Client: The target is the winged helix-turn-helix domain-containing protein from Candidatus Bathyarchaeota archaeon, possibly one domain of it.
Target sequence: MNDIIERALLIIKQCGSNGILKNELAERLNIDLNILNEVVNDLIKSGAVREVRNPSRNDVKLIAVEREAYEEFLEIIKEVPCFSCPNILSCGEGQEITPVKCYILTKWLDNMVSKVH
Starting binder sequence: SNPLRRIARILLRPARRLAKISPEEAKIFIRAFKNFMFHAVEKTGDEELEEMLEEVEELEEELN

Predicted structure:
């Protein structure tokens, strides 16, 4: 069961924003629609997949939740010092507080540049 | 490859979206983004970062 769930999610992710119909997913996995419905319910419960309805075709497509892009964005906001800086409104090019003289940003940038090596 | 390029690319699209939806909050976000980018470009001399910094500066101008 866990193996089939992981394969289902991988296929859904590969379809991107276009999504995939349940019957198409069942065919790719070579399983009954009843088994597929259980797999899909598990994926929806876990938040990994959502259903998107097409009212003009009266069908339902499965799309992977794109949490990774959002989570990555949030991690970046936490990592880059300027986004959490208490002096952000007073800091800028040509001001007394300036990014080129910021010790915190300089150390962070030095660390990021060294990771390329 | 370059983690700073990747960071800048990930930030650029949300910055454009925020500028349309909430211009006042976008000013603060873009200020932080620009400060980071200005120092990053000065430190590395990276051509792609320079191009993205120009895009951030254009976006800031549109908000003012």
Structures and outcomes alike are computed here; no affinity has been measured.

Client: Round 1 makes one mutation in the binder's second helix, A32W. What does Ala32 do there?

Consultant: Ala32 is a small residue lying against the target's Cys82, Phe83 and Ile88. With Trp in its place, computed binding goes down sharply, so the starting design remains the reference. The model gives no dependable contacts for Trp32. Trp is far larger than Ala, and probably too big for the space.

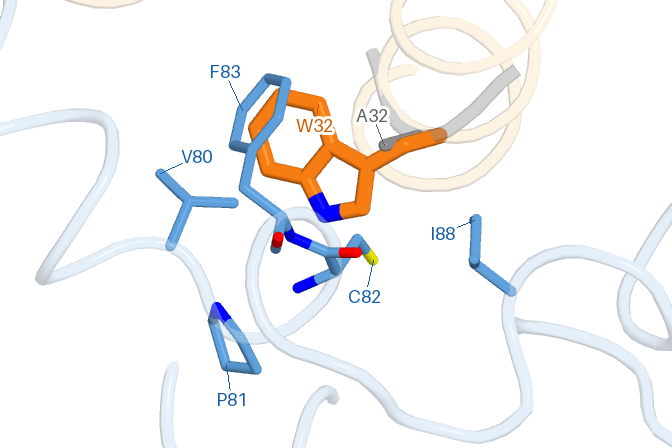
A32W laid onto the earlier design's pose, with the old side chain gray, the new one orange and the target's Val80, Pro81, Cys82, Phe83 and Ile88 blue. Throughout, dashed lines are the polar contacts of just the one model drawn; the text counts only contacts that most of the models share.

Client: Round 2 moves to the first helix with R6L/I10R/L11H. What is at stake?

Consultant: Arg6 forms a salt bridge with the target's Glu72. Ile10 packs against Glu72, Phe73 and Ile76, and Leu11 against Phe73, Ile76 and Phe83. Computed binding goes down for the trio, and the reference stays. No reliable new contacts can be read. A likely factor is polarity: Arg10 and His11 bring polar groups to a largely nonpolar surface, though the three changes can't be separated.

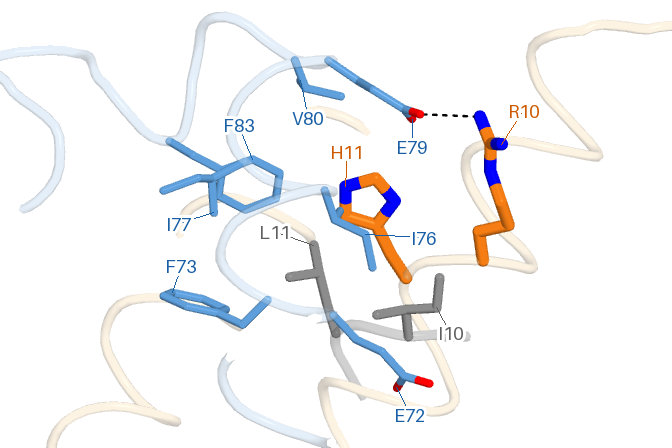
L11H and I10R, with the target's Glu72, Phe73, Ile76, Ile77, Glu79, Val80 and Phe83.

Client: Round 3 stays on that helix: N2Y/L4A/R6F. What do the original residues touch?

Consultant: Asn2 only grazes the target's Val116. Leu4 is buried against Trp108, Leu109 and Met112, and Arg6 holds its salt bridge with Glu72. The prediction drops a long way, leaving the reference unchanged, and the new side chains have no trustworthy placement. Ala4 is probably too small to cover what Leu4 covers, but the loss belongs to the set.

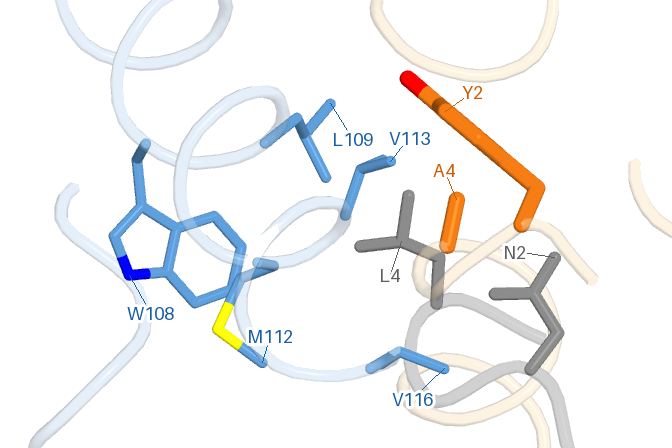
L4A and N2Y, with the target's Trp108, Leu109, Met112, Val113 and Val116.

Client: Round 4 makes four mutations in helix 2: F29M/A32G/F33V/H39Y. Which contacts are involved?

Consultant: Phe29 packs on the target's Phe73, Ile77 and Phe83; Ala32 on Cys82, Phe83 and Ile88; Phe33 on Phe83. His39 covers Pro99, Val100, Leu105, Thr106 and Leu109. Computed binding goes down, and the reference holds. Met29 and Val33 keep their predecessors' contacts, while Gly32 has only light ones. Tyr39 loses Val100 but gains a hydrogen bond to the backbone of Leu105. Perhaps the smaller side chains at 32 and 33 fill the interface less well; no single mutation can be blamed.

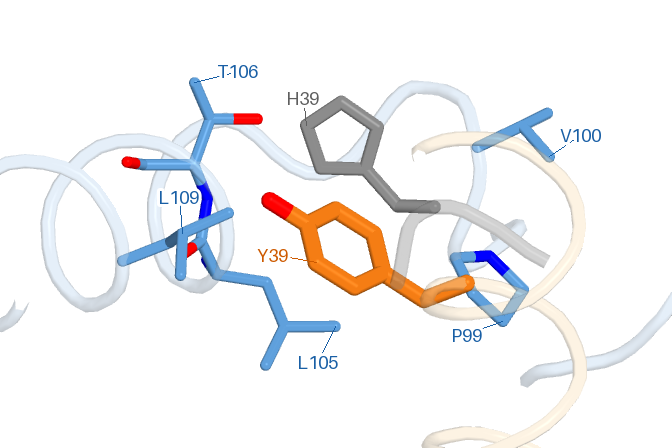
H39Y, with the target's Pro99, Val100, Leu105, Thr106 and Leu109.

Client: Round 5 spans both helices: L4V/I10D/A32L/F36L. What does Phe36 add to the positions already described?

Consultant: Phe36 packs on the target's Val80, Trp108 and Leu109. Leu4 shares the last two, Ile10 sits by Glu72, Phe73 and Ile76, and Ala32 by Cys82, Phe83 and Ile88. The combination takes computed binding down by a large margin, so nothing carries forward. Its contacts can't be modelled with confidence. Asp10 would put a negative charge near Glu72, which is one plausible cost among four changes.

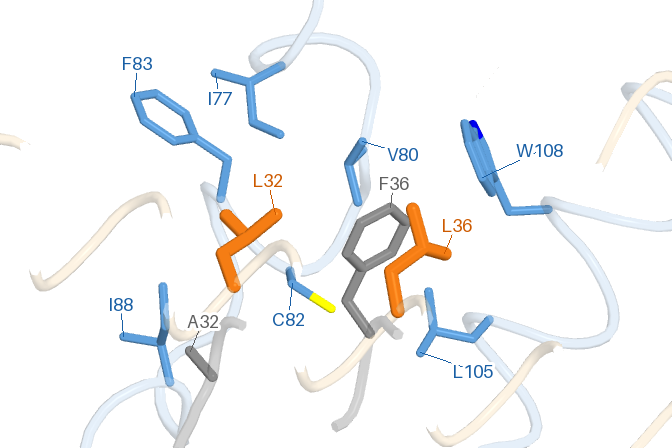
A32L and F36L, with the target's Ile77, Val80, Cys82, Phe83, Ile88, Leu105 and Trp108.

Client: Round 6 alters charge in several places: R6E/R31H/H39E/E42L. What do those residues hold?

Consultant: Arg6 pairs with the target's Glu72. Arg31 packs on Ile88 and hydrogen-bonds to Gln95 and to the backbone of Ile88 and Cys91. His39 covers the patch from Pro99 to Leu109, and Glu42 packs on Val100. Here too computed binding goes down, and the reference is kept. The new contacts are too uncertain to describe. Glu6 would face Glu72 with like charge, a likely penalty, but the set doesn't isolate it.

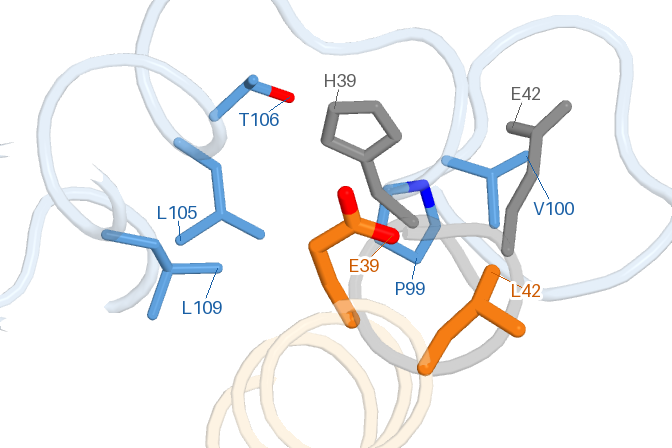
H39E and E42L, with the target's Pro99, Val100, Leu105, Thr106 and Leu109.

Client: Round 7 is R6Q/I28R/A40R. Are positions 28 and 40 in contact with the target?

Consultant: Only lightly: Ile28 brushes Ile88 and Leu89, and Ala40 brushes Leu109. Arg6 has the stronger role, its salt bridge with Glu72. Computed binding falls steeply, and the reference stands. There is no secure picture of the altered interface. Gln is uncharged and can't replace that salt bridge, which may contribute, alongside two added Arg residues whose effects are not separated.

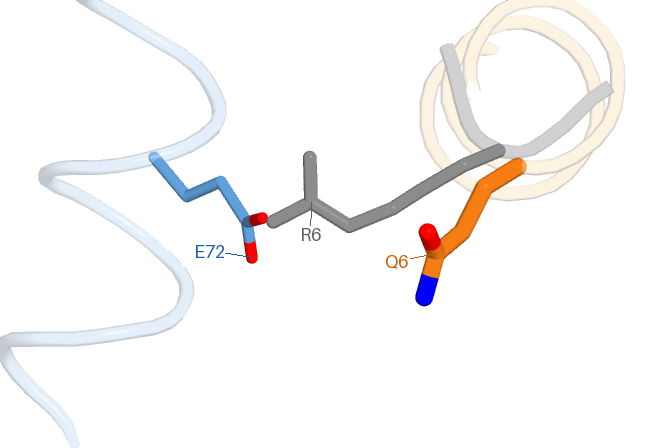
R6Q laid onto the earlier design's pose, with the target's Glu72.

Client: Round 8 returns to position 32 alone, with A32K. How does Lys compare with Ala beside the target's Cys82, Phe83 and Ile88?

Consultant: Computed binding goes down, though less severely than with Trp, and Ala32 stays in the reference. Lys32 keeps all three contacts and adds a hydrogen bond to the backbone of Phe83. Around it, the binder's Phe36 gains Cys82 but loses Leu109, and Phe33 loses Phe83. The longer side chain probably disturbs its aromatic neighbours.

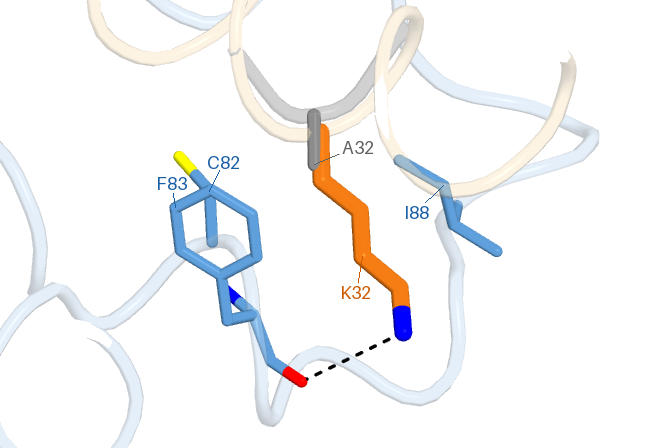
A32K, with the target's Cys82, Phe83 and Ile88.

Client: Round 9 is K43I, near the end of helix 2. What does Lys43 contribute?

Consultant: It packs on the target's Leu109 and Asp110 and forms a salt bridge with Asp110. Replacing it sends computed binding up, and K43I enters the reference. Ile43 keeps Leu109 and gives up Asp110; nearby, the binder's Asn35 now packs on Cys91 and Ala40 on Leu109. As the only mutation, it earns the predicted gain. Nonpolar Ile presumably suits Leu109 well enough to outweigh the lost salt bridge.

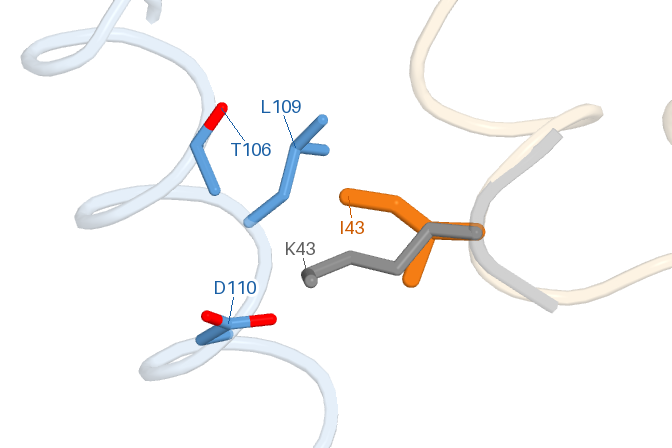
K43I, with the target's Thr106, Leu109 and Asp110.

Client: Round 10 tests position 32 by itself again, now with A32E. Does a negative charge work where Ala32 meets Cys82, Phe83 and Ile88?

Consultant: The model says no: computed binding goes down heavily, and the reference keeps Ala32. Glu32 has no confidently placed contacts. It is both larger than Ala and charged, a likely mismatch for this mostly nonpolar spot.

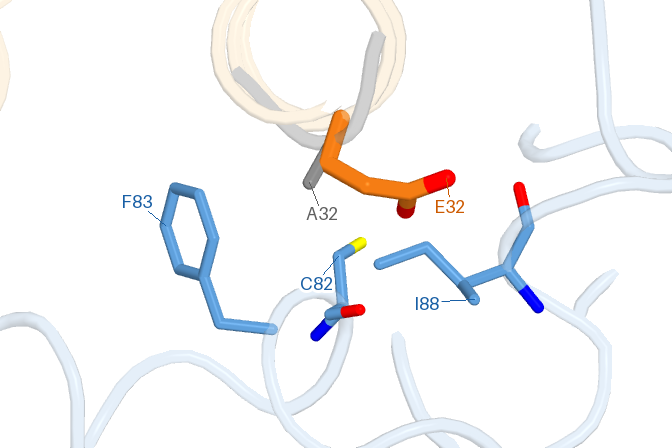
A32E, with the target's Cys82, Phe83 and Ile88.

Client: Round 11 combines S1N/L4K/R31E/A32V. What do these positions do in the current reference?

Consultant: Ser1 barely reaches the target's Val116. Leu4 packs on Trp108, Leu109 and Met112, and Ala32 on its usual three residues. Arg31 now packs on Leu89 as well as Ile88, and keeps its hydrogen bonds to Gln95 and the backbone of Ile88 and Cys91. The result is a large fall in computed binding, with no change to the reference. New contacts remain unresolved. Lys4 would set a charge against a nonpolar patch, a probable but unisolated cause.

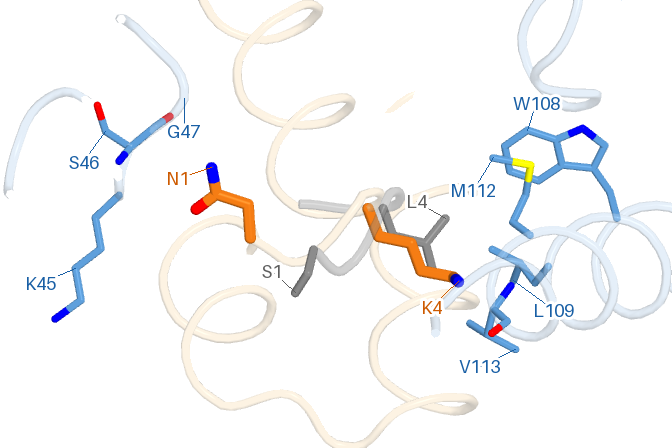
L4K and S1N laid onto the earlier design's pose, with the target's Lys45, Ser46, Gly47, Trp108, Leu109, Met112 and Val113.

Client: Round 12 touches all three helices: P3M/E42R/E57R. What are the old contacts?

Consultant: Pro3 packs on the target's Met112 and Val116, and Glu42 on Val100. Glu57, in helix 3, lies near Glu93, which has the same charge. Together the mutations move computed binding up, and all three join the reference. Met3 keeps Met112 only, Arg42 still packs on Val100, and Arg57 forms a salt bridge with Glu93. Turning repulsion into attraction at 57 is a reasonable explanation, though the gain is shared by the set.

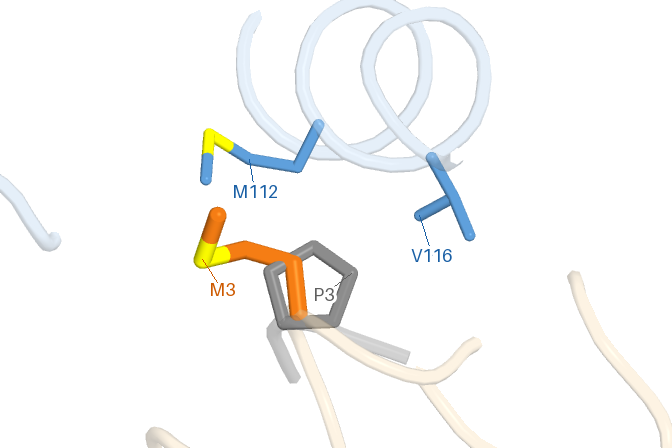
P3M, with the target's Met112 and Val116.

Client: Round 13 is I10V/A40L/R42Y. What do these three touch beforehand?

Consultant: Ile10 packs on the target's Glu72, Phe73 and Ile76, Ala40 on Leu109, and Arg42 on Val100. Computed binding goes down by a wide margin, so all three are dropped. Yet each new side chain keeps its predecessor's contacts. Met3 gains Val116, Ile28 gains Ile88 and Phe36 gains Leu105, while Leu4 loses Trp108 and Met112, and Ile7 loses Trp108. Those losses in helix 1 may matter, but the contacts don't fully explain so large a drop.

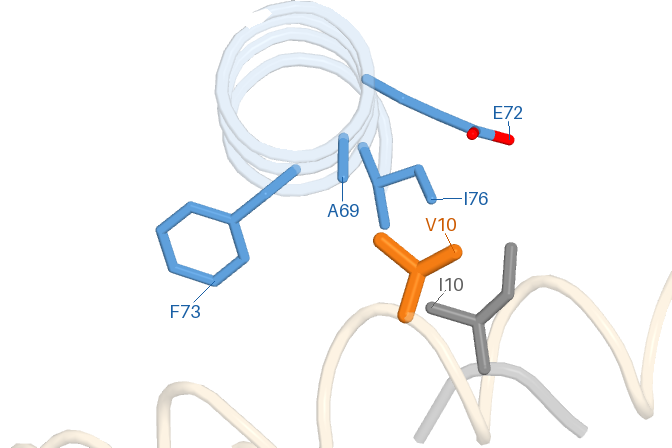
I10V, with the target's Ala69, Glu72, Phe73 and Ile76.

Client: Round 14 changes four positions: I7K/E25K/R31K/H39G. What is each doing before the change?

Consultant: Ile7 packs on the target's Ile76 and Trp108. Glu25 has no steady contact. Arg31 packs on Ile88 and Leu89 and hydrogen-bonds to Gln95 and the backbone of Ile88 and Cys91. His39 packs on Pro99, Val100, Leu105 and Leu109 and hydrogen-bonds to Thr106. For the group, computed binding goes up, and all four mutations carry forward. Lys7 keeps both contacts and adds a salt bridge with Glu79, a likely help. Lys31 retains its packing and the bond to the Cys91 backbone. Gly39 touches the target only faintly, while Phe38 gains Pro99; Met3 loses Met112 and Ala40 loses Leu109. The set doesn't show which mutation matters most.

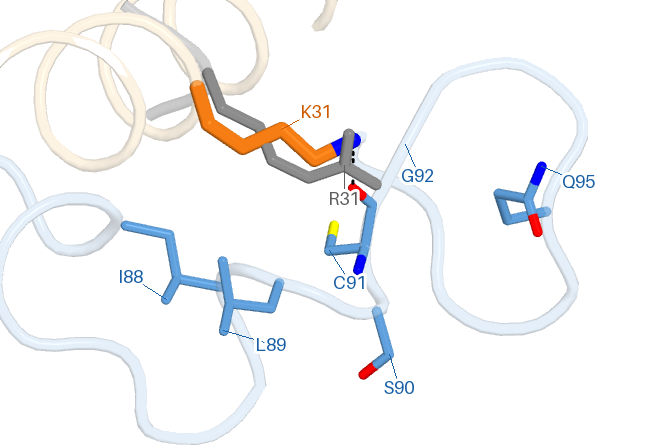
R31K, with the target's Ile88, Leu89, Ser90, Cys91, Gly92 and Gln95.

Client: Round 15 revisits some of those positions: K7R/K31R/G39Q/R42E. What do the present residues offer?

Consultant: Lys7 packs on the target's Ile76 and Trp108 and pairs with Glu79. Lys31 packs on Ile88 and Leu89 and bonds to the Cys91 backbone, Gly39 makes slight contacts, and Arg42 packs on Val100. Computed binding plunges, and the reference is untouched. Without a confident interface, the contacts can't explain why. Positions 7 and 31 keep their positive charge, so losing charge there is not the answer.

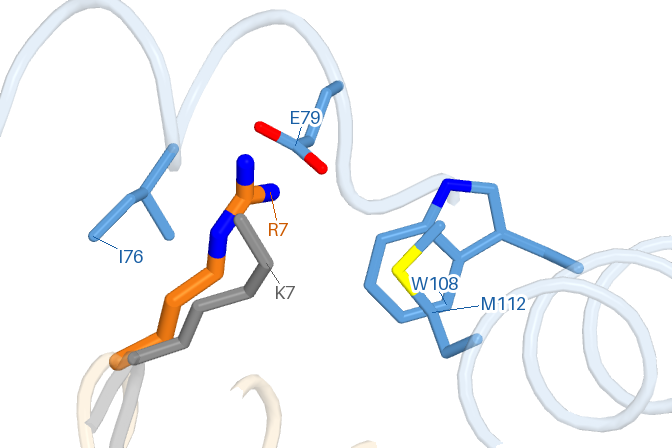
K7R laid onto the earlier design's pose, with the target's Ile76, Glu79, Trp108 and Met112.

Client: Round 16 is L11F alone. Can an aromatic ring replace Leu11 against the target's Phe73, Ile76 and Phe83?

Consultant: Not according to the prediction, which puts computed binding far down; Leu11 stays. Phe11 still packs on Phe73 and Phe83 but loses Ile76. Met3 and Lys7 gain Met112, while Leu4 loses Trp108, and both Ile10 and Phe29 lose Phe73. The bulkier ring probably pushes its neighbours out of place.

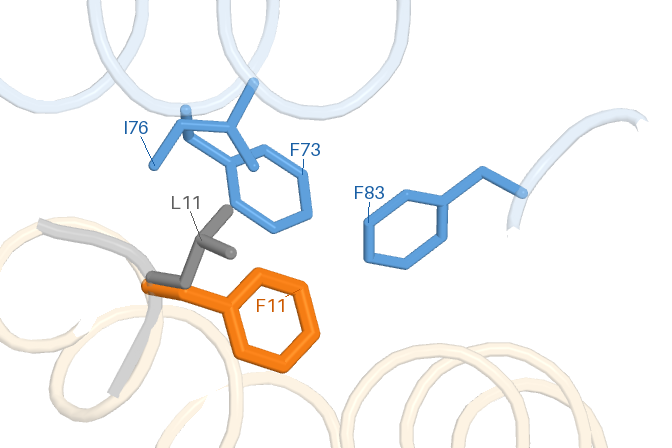
L11F, with the old binder laid onto the new pose and the target's Phe73, Ile76 and Phe83.

Client: Round 17 is K7M/F29A/F33L. What do the three residues hold in the reference?

Consultant: Lys7 packs on the target's Ile76 and Trp108 and pairs with Glu79; Phe29 packs on Phe73, Ile77 and Phe83; Phe33 packs on Phe83. Computed binding goes down markedly, and the reference survives intact. Met7 keeps only Trp108, Ala29 only Phe73, and Leu33 shifts to Phe73. Leu11 gains Ile77, Ala15 gains Phe73 and Leu18 gains Tyr70, but Leu4 loses Trp108, Arg6 its salt bridge, and Ile10 Glu72. Ala29 is probably too small to fill Phe29's place, though the effects are not separated.

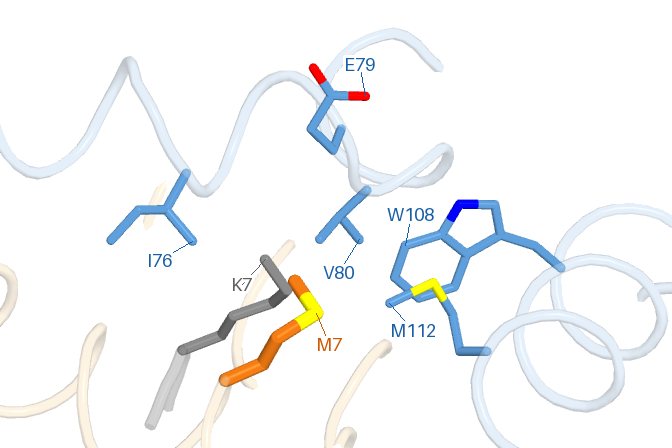
K7M, with the target's Ile76, Glu79, Val80, Trp108 and Met112.

Client: Which design is best overall?

Consultant: The one from round 14, carrying P3M/I7K/E25K/R31K/H39G/E42R/K43I/E57R. Its computed binding is far above the starting design's.
Best binder sequence: SNMLRRKARILLRPARRLAKISPEKAKIFIKAFKNFMFGAVRITGDEELEEMLEEVRELEEELN

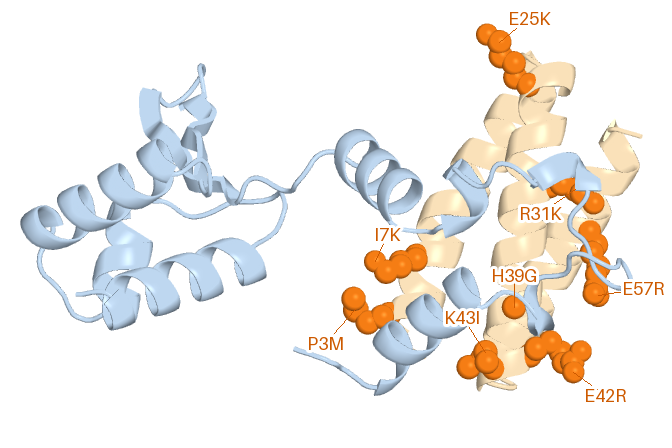
The whole final complex, target pale blue and binder pale orange, with the side chains that differ from the start as orange spheres.

Client: What does this target want from a binder?

Consultant: The predictions favor a nonpolar core with positive charges around it. In helix 1, Leu4, Ile10 and Leu11 cover the target's Phe73, Ile76, Trp108 and Met112. Every replacement tried there lowers computed binding, though only L11F is tested alone. In helix 2, Phe29, Phe33 and Phe36 appear to need their aromatic bulk, but their replacements come only in groups.

Position 32 wants Ala. Trp, Lys and Glu each fail alone in the model, and Gly, Val and Leu appear only in losing sets. Ile43 against Leu109 is the clearest single gain.

For charge, Arg6 suits Glu72, Lys7 suits Glu79 and Arg57 suits Glu93, although that evidence comes from combinations. Position 31 seems to favor Lys or Arg, with the choice between them unsettled. Positions 39 and 42 remain open: Gly39 and Arg42 sit in the best design, but neither is tested alone.

What to avoid, on these predictions, is bulk or charge at 32, polar groups in the helix 1 core, and negative charge facing Glu72, Glu79 or Glu93.